Student: The target is a YwqK family antitoxin from a Flavobacteriales toxin-antitoxin system, possibly just one domain of it. The binder is a 67-residue minibinder.

Target sequence: MVVLFSCSSQMDNNLTEKQLIDSSKTEISQDKSYIEKFSNGKIKVSGEIVKGKREGKWFSYFENGTKQSEHNYLNGKLHGNMAVFSLDGKLLYQGFYLHGKQHGKWIYYERSSKENKEVWYENGVKK

Starting binder sequence: SDEIVDFVVKVFEEKKPPDMDPMQAAYHITKMIKMVEEGKLTKEELENPKIFKKVMEILSKEYAKSQ

In silico complex, binder last:
């Protein structure tokens, strides 16, 4: 269940066609903190909602409270740096998204190797 | 083990849907590592495309319930 803390947004089931068109022009976007919790009360997911879409930095956590992931959004699409962690707190990999697609250098932190694995993407395509 | 972690990340990145939600992807990777470590899923099974797809479906249902 998504929990939202914000000014109200309104939905009206009896709008006429004209009112539906007008309400779409006047819909008020709401900036909201989003927090979702595990049953034990610890934060599971957190971030911001702007105009009904994920915006900026978003985090997810394991049940023990350690970070699981960090991602950036612009207008509801992945855009910017990202990182994924394992339960033991070590970074598994990090990368970058451009307009919802993998872009640039992606680094995979291999534990059994002396070298990290690097993969390059352009517009979601591995190079 | 470190070898299991490396293996799962490699296979997952090779086989995951390209537009998968990164937070969901992190959940799936973590669960797959645990399943392999506990012997509930073998490395050979994870490399099998049909089995991989079925595991993804199961984990996606679990992820949706936890949301």
């Amino acid at each position: 269940m998504v929990v939202l803390f914000s000014c109200s947004s309104q939905m009206d089931n009896n709008l006429t066609e004209k009112q539906l068109i007008d309400s779409s022009k006047t819909e008020i976007s709401q900036d909201k903190s989003y927090i979702e919790k595990f049953s034990n009360g610890k934060i599971k997911v957190s971030g911001e909602i702007v105009k009904g879409k994920r915006e900026g930095k978003w985090f997810s956590y394991f049940e023990n409270g350690t970070k699981q992931s960090e991602h950036n959004y612009l207008n509801g699409k992945l855009h910017g740096n990202m990182a994924v962690f394992s339960l033991d707190g070590k970074l598994l990999y990090q990368g970058f998204y451009l307009h919802g697609k993998q872009h640039g250098k992606w680094i995979y932190y291999e534990r059994s190797s002396k070298e990290n694995k690097e993969v390059w993407y352009e517009n979601g395509v591995k190079k | 083990s470190d070898e299991i972690v490396d293996f799962v990340v490699k296979v997952f990145e090779e086989k995951k849907p390209p537009d998968m939600d990164p937070m969901q992807a992190a959940y799936h990777i973590t669960k797959m590592i645990k399943m392999v470590e506990e012997g509930k899923l073998t490395k050979e099974e994870l490399e099998n495309p049909k089995i991989f797809k079925k595991v993804m479906e199961i984990l996606s249902k679990e992820y949706a319930k936890s949301q």

Where is the site?

Tutor: It spans strands bearing target residues such as S60, H71, Y93 and Y108, and loops bearing L78, Y97 and R111. The binder meets it mainly with helices 1 and 2. All the structures and outcomes here are computed, with no experimental check.

Student: What's the verdict on E13→H in the binder?

Tutor: Very favourable: predicted binding improves greatly, making this the running best. In helix 1, glutamate hydrogen-bonds to target Y93 and Y108 and rests against Y108. Histidine keeps only the Y108 interactions, while binder M23 gains contact with target H71. A mostly neutral ring may suit these tyrosines better than a negative charge.

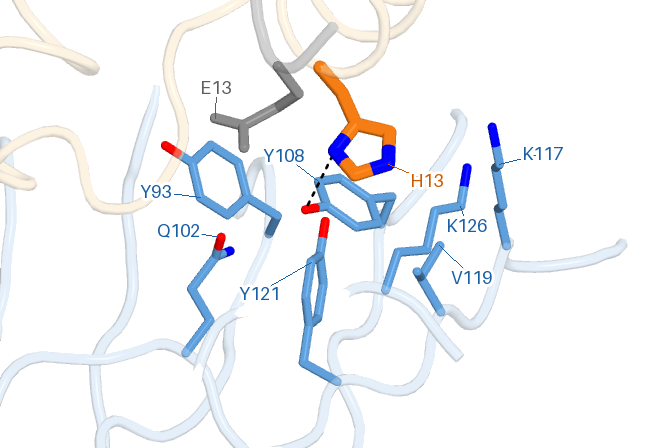
E13→H beside target Y93 and Y108, with the old side chain gray, the new one orange and target residues blue. The close-ups each come from a single predicted structure, whose polar contacts are dashed; a bond that most other predictions lack is treated as absent in the text.

Student: Evaluate the effect of A26→E on affinity.

Tutor: Predicted affinity decreases sharply. Alanine in helix 2 sits against target Q68. Glutamate adds contact with V84 and hydrogen bonds to S60, S69 and H71, but binder P22 loses target M82, and binder M23 loses S60 and H71. Crowding and the cost of burying a charge probably outweigh the new bonds.

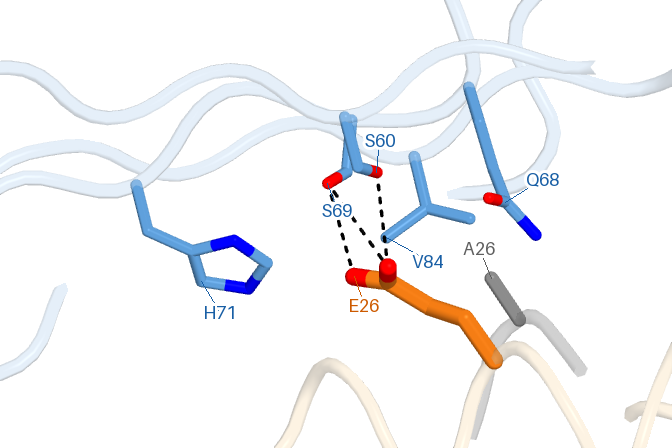
A26→E with target S60, Q68, S69, H71 and V84.

Student: Is K34→M deleterious to binding?

Tutor: Yes, it is predicted to be. Neither side chain at this helix 2 position keeps steady contact with the target. Elsewhere, binder A26 gains target V84 and binder S66 gains a hydrogen bond to K44, while P22 loses target M82. The effect seems indirect.

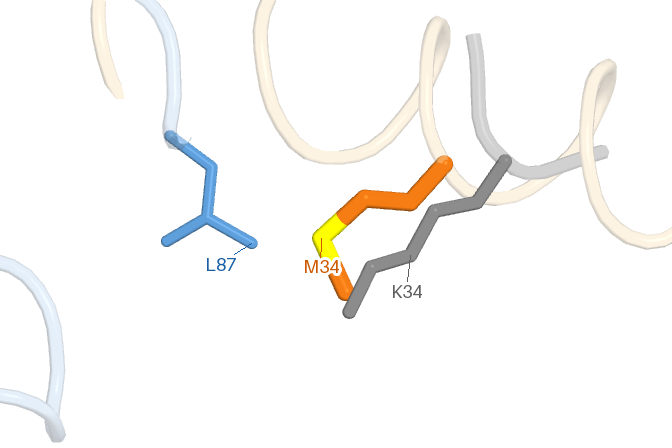
K34→M with target L87.

Student: Does P22→N strengthen or weaken the complex?

Tutor: It weakens the modelled complex greatly, leaving no reliable placement for the binder. Proline, at the start of helix 2, nestles against target H71, L78 and M82. Its rigid, nonpolar ring probably fits that patch and shapes the helix start as a polar asparagine cannot.

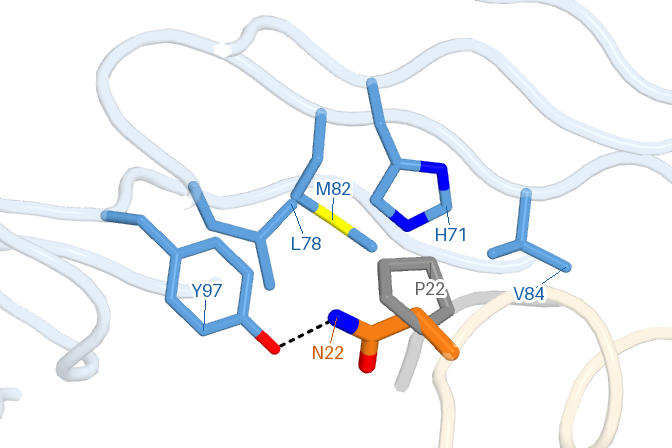
P22→N with target H71, L78 and M82.

Student: Summarise the binding consequence of V5→I.

Tutor: Essentially unaltered predicted binding, so valine stays. Both side chains lie against target R111 from helix 1, and the extra carbon finds no new partner.

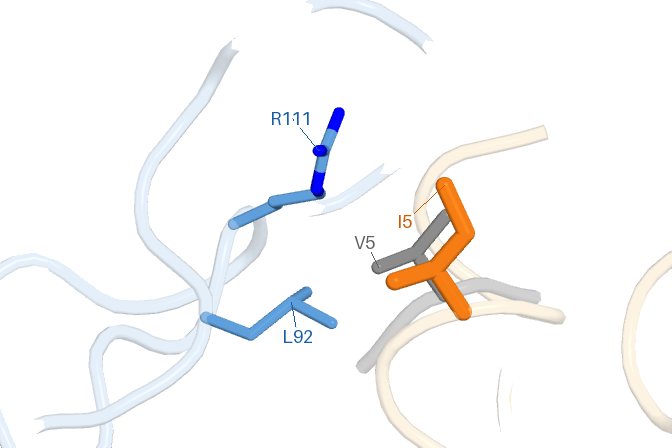
V5→I with target L92 and R111.

Student: What's the verdict on H13→E together with A26→P?

Tutor: Unfavourable, with weaker predicted binding. Glutamate regains its hydrogen bond to target Y93, and proline touches V84 as well as Q68. Binder S66 gains a bond to target K44, but P22 loses H71 and M82. Undoing the histidine plausibly hurts, and proline may strain helix 2, though this mutant cannot separate the two.

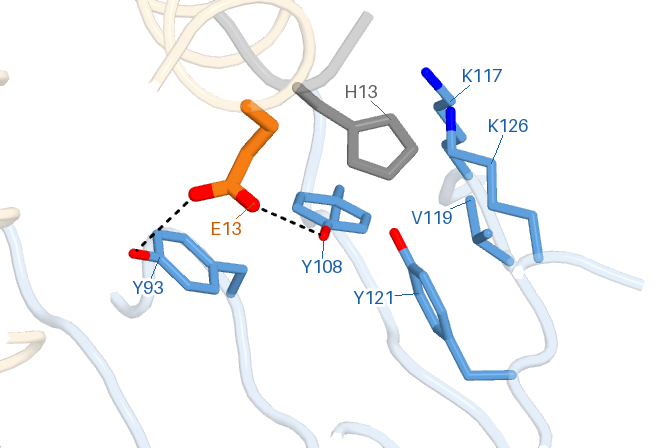
H13→E with target Y93 and Y108.

Student: Evaluate the effect of D19→N with M23→V.

Tutor: Expected affinity falls steeply. In the binder's loop, aspartate lies against target K101, whereas uncharged asparagine only grazes G100 and K101. In helix 2, methionine reaches target V45, S60 and H71, and valine only S60. Binder K16 gains a hydrogen bond to target Q102, and P22 loses M82. Either edit could be responsible.

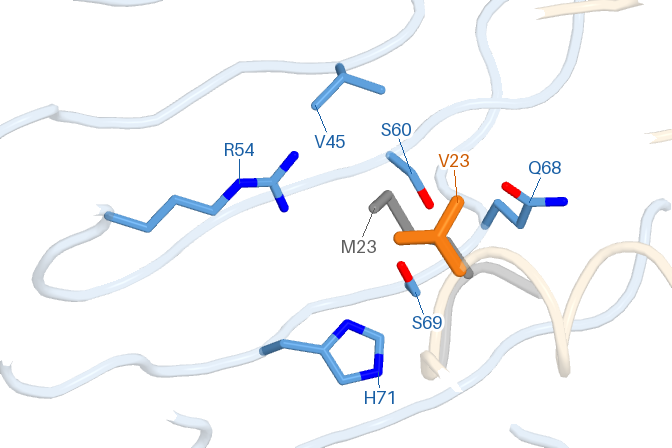
M23→V with target V45, S60 and H71.

Student: Is S66→T deleterious?

Tutor: No, it is predicted to be neutral, and serine stays. This helix 4 residue hydrogen-bonds to target K44 through its backbone, which threonine does equally well.

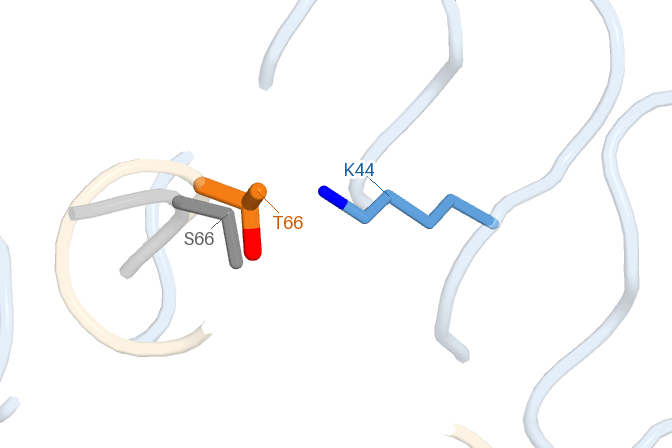
S66→T with target K44.

Student: Does E3→L strengthen or weaken the complex?

Tutor: It weakens it in the prediction. Both residues merely brush target S112 from helix 1. Binder A26 gains target V84, but P22 loses M82 and M23 loses V45. The local contacts don't explain this, though leucine may be ill suited to a position with so little to bury it against.

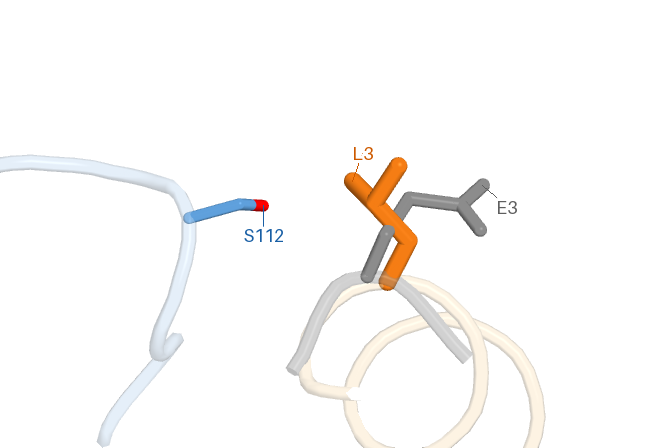
E3→L with target S112.

Student: Summarise the consequence of E3→Y with V5→F.

Tutor: Greatly reduced predicted binding. Tyrosine loses the faint contact with target S112, while phenylalanine keeps R111 and adds S86. The rings may be too bulky for this end of helix 1, or the lost negative charge may matter. Neither edit is tested alone.

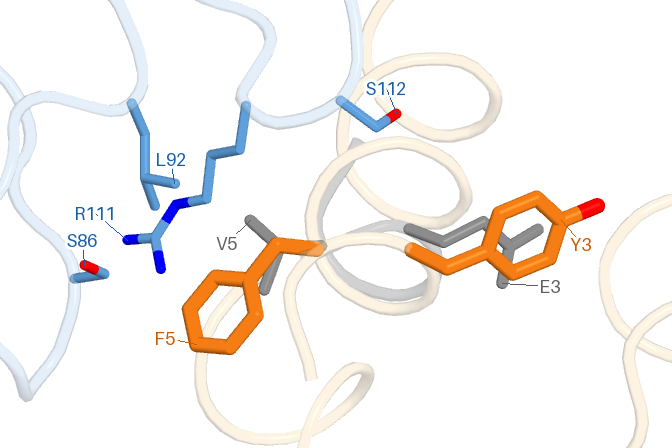
E3→Y and V5→F with target S86, R111 and S112.

Student: What's the verdict on D2→Q?

Tutor: Very unfavourable: predicted binding is much weaker, and the binder has no dependable position. Aspartate in helix 1 lies against target R111 and forms a salt bridge with it. Neutral glutamine cannot supply that charge pairing, which likely helps anchor the helix.

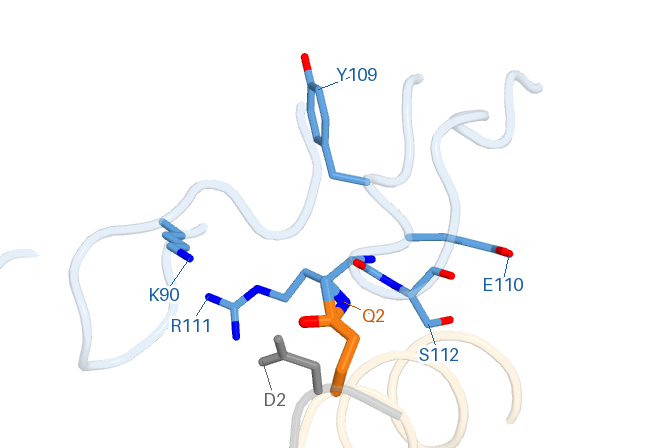
D2→Q with target E110, R111 and S112.

Student: Evaluate the effect of M23→Q.

Tutor: Predicted affinity increases, and this becomes the running best. Glutamine keeps target S60 but gives up methionine's contacts with V45 and H71. Valine's contacts shrink the same way in the poorer double mutant, so contacts alone don't explain the gain. Perhaps a flexible polar side chain suits the surroundings of S60.

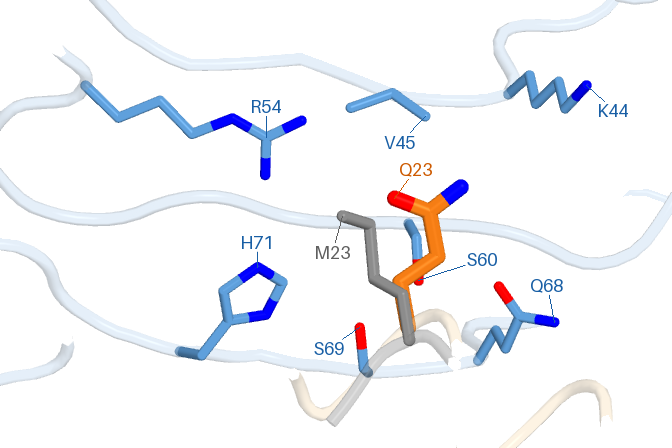
M23→Q with target V45, S60 and H71.

Student: Is D19→Y deleterious?

Tutor: No, it comes out neutral in the prediction, so aspartate stays. In the running best it only skims target G100. Tyrosine settles more fully against that glycine without evident benefit, suggesting this loop position needs no charge.

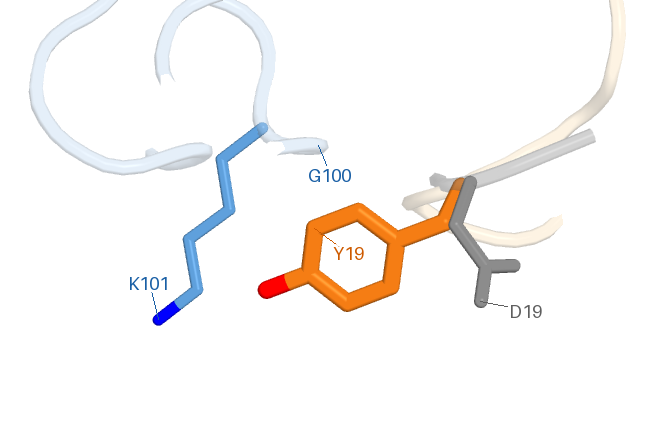
D19→Y with target G100 and K101.

Student: Does K34→S strengthen or weaken the complex?

Tutor: It weakens the predicted complex severely. Neither residue holds a steady target contact, yet the binder shifts. Its Q23 and T30 gain hydrogen bonds to target R54 and Q68, and its A26 trades Q68 for V84. Binder V9 loses target L92, and P22 loses M82. As methionine also fares worse, lysine's charge may help indirectly.

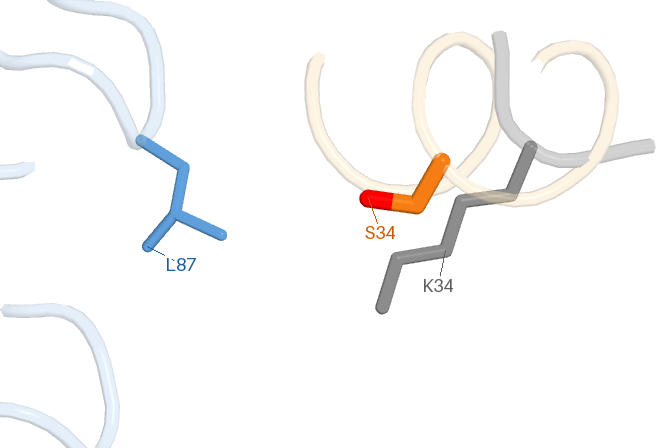
K34→S with target L87.

Student: Summarise the consequence of Q67→R.

Tutor: Predicted binding is much the same, and glutamine stays. At the binder's tail it grazes target K44. Arginine also brushes E36, apparently too loosely for the opposite charges to help.

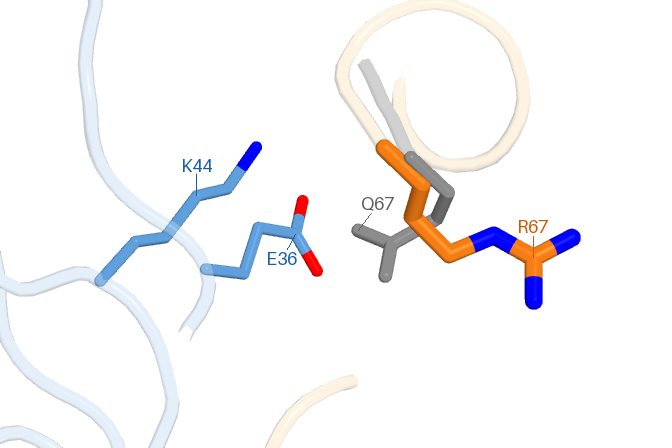
Q67→R with target E36 and K44.

Student: What's the verdict on A26→G with Y63→F?

Tutor: Neutral. Predicted binding is about unchanged, and neither edit is kept. Glycine exchanges alanine's contact with target Q68 for light touches on F62, Q68 and V84. Neither ring at binder position 63, in helix 4, steadily meets the target. A small residue seems acceptable at 26, although the edits could offset each other.

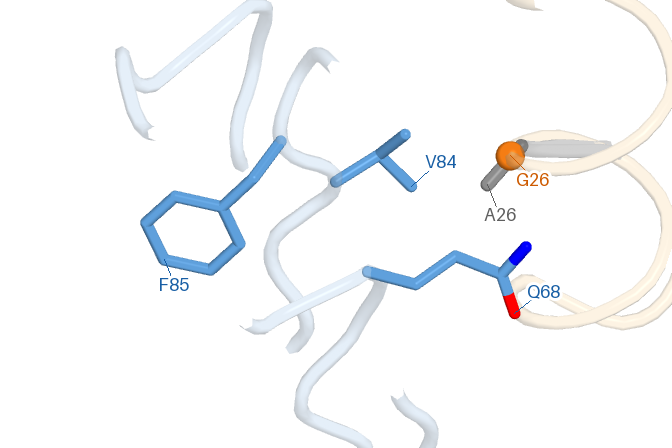
A26→G with target Q68 and V84.

Student: Evaluate the effect of D21→T with A25→Q.

Tutor: Predicted affinity increases, and both edits join the running best. In the loop before helix 2, threonine brushes target Y73 and L78, as aspartate does. Within the helix, alanine scarcely reaches target Y93, whereas glutamine hydrogen-bonds to Y93 and Y97. Binder V9 also gains contact with Y93. An amide suits tyrosine hydroxyls, but the credit belongs to the pair.

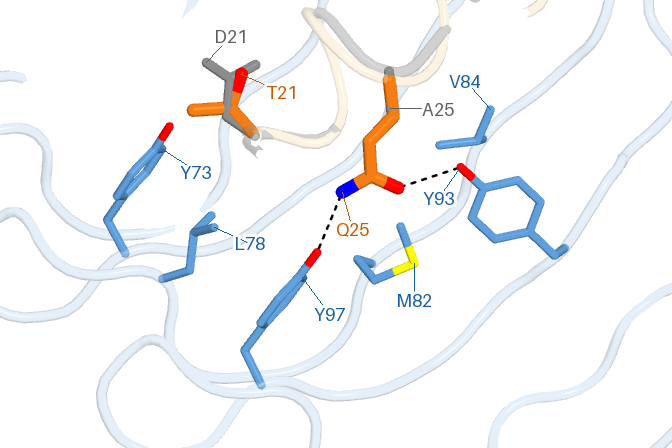
D21→T and A25→Q with target Y73, L78, Y93 and Y97.

Student: Is D6→Q deleterious?

Tutor: Yes, strongly so in the prediction, which yields no trustworthy binding arrangement. Aspartate in helix 1 sits against target E110 and R111, hydrogen-bonding to the backbone of R111 and S112 and to the S112 side chain. Its short carboxylate probably fits this loop in a way that longer, neutral glutamine cannot.

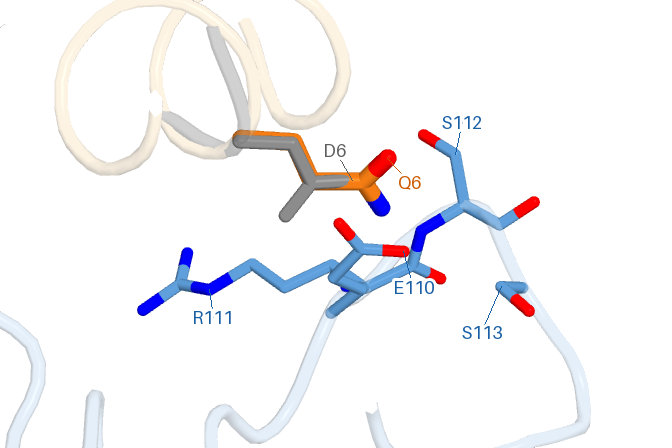
D6→Q laid onto the running best's pose, with target E110, R111 and S112.

Student: Which design is best overall?

Tutor: The one carrying E13→H, D21→T, M23→Q and A25→Q. Its predicted binding is far better than the start's, and its interface is modelled with confidence.

Final binder sequence: SDEIVDFVVKVFHEKKPPDMTPQQQAYHITKMIKMVEEGKLTKEELENPKIFKKVMEILSKEYAKSQ

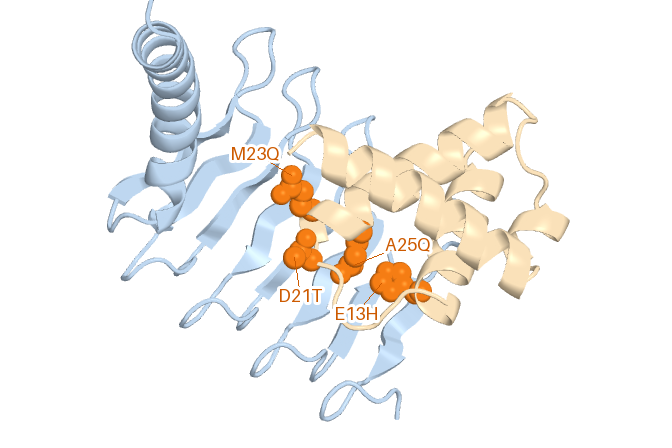
The whole final complex, with the target pale blue, the binder pale orange and side chains that differ from the start as orange spheres.

Student: So what does this target want from a binder?

Tutor: In helix 1, the predictions favour aspartates at 2 and 6 to grip the target's R111 loop, with valine or isoleucine at 5. Binder V9 lies against target L92, Y93 and Y108. Histidine is preferred to glutamate at 13, and in the final design it contacts and hydrogen-bonds to both tyrosines.

In helix 2, they favour proline at 22 against target H71, L78 and M82, glutamine at 23 beside S60, and a small residue at 26. Glutamine at 25, bonding to target Y93 and Y97, is favoured together with threonine at 21. Binder I29 and T30 rest on target Y93 and F62, though no edit tests them.

The predictions argue against glutamine at 2 or 6, asparagine at 22, glutamate at 26, and paired aromatics at 3 and 5. They also favour keeping binder E3 and K34, despite how little these touch the target. Extra hydrogen bonds alone are no guide, since several mutants gain them and are still predicted to bind more weakly.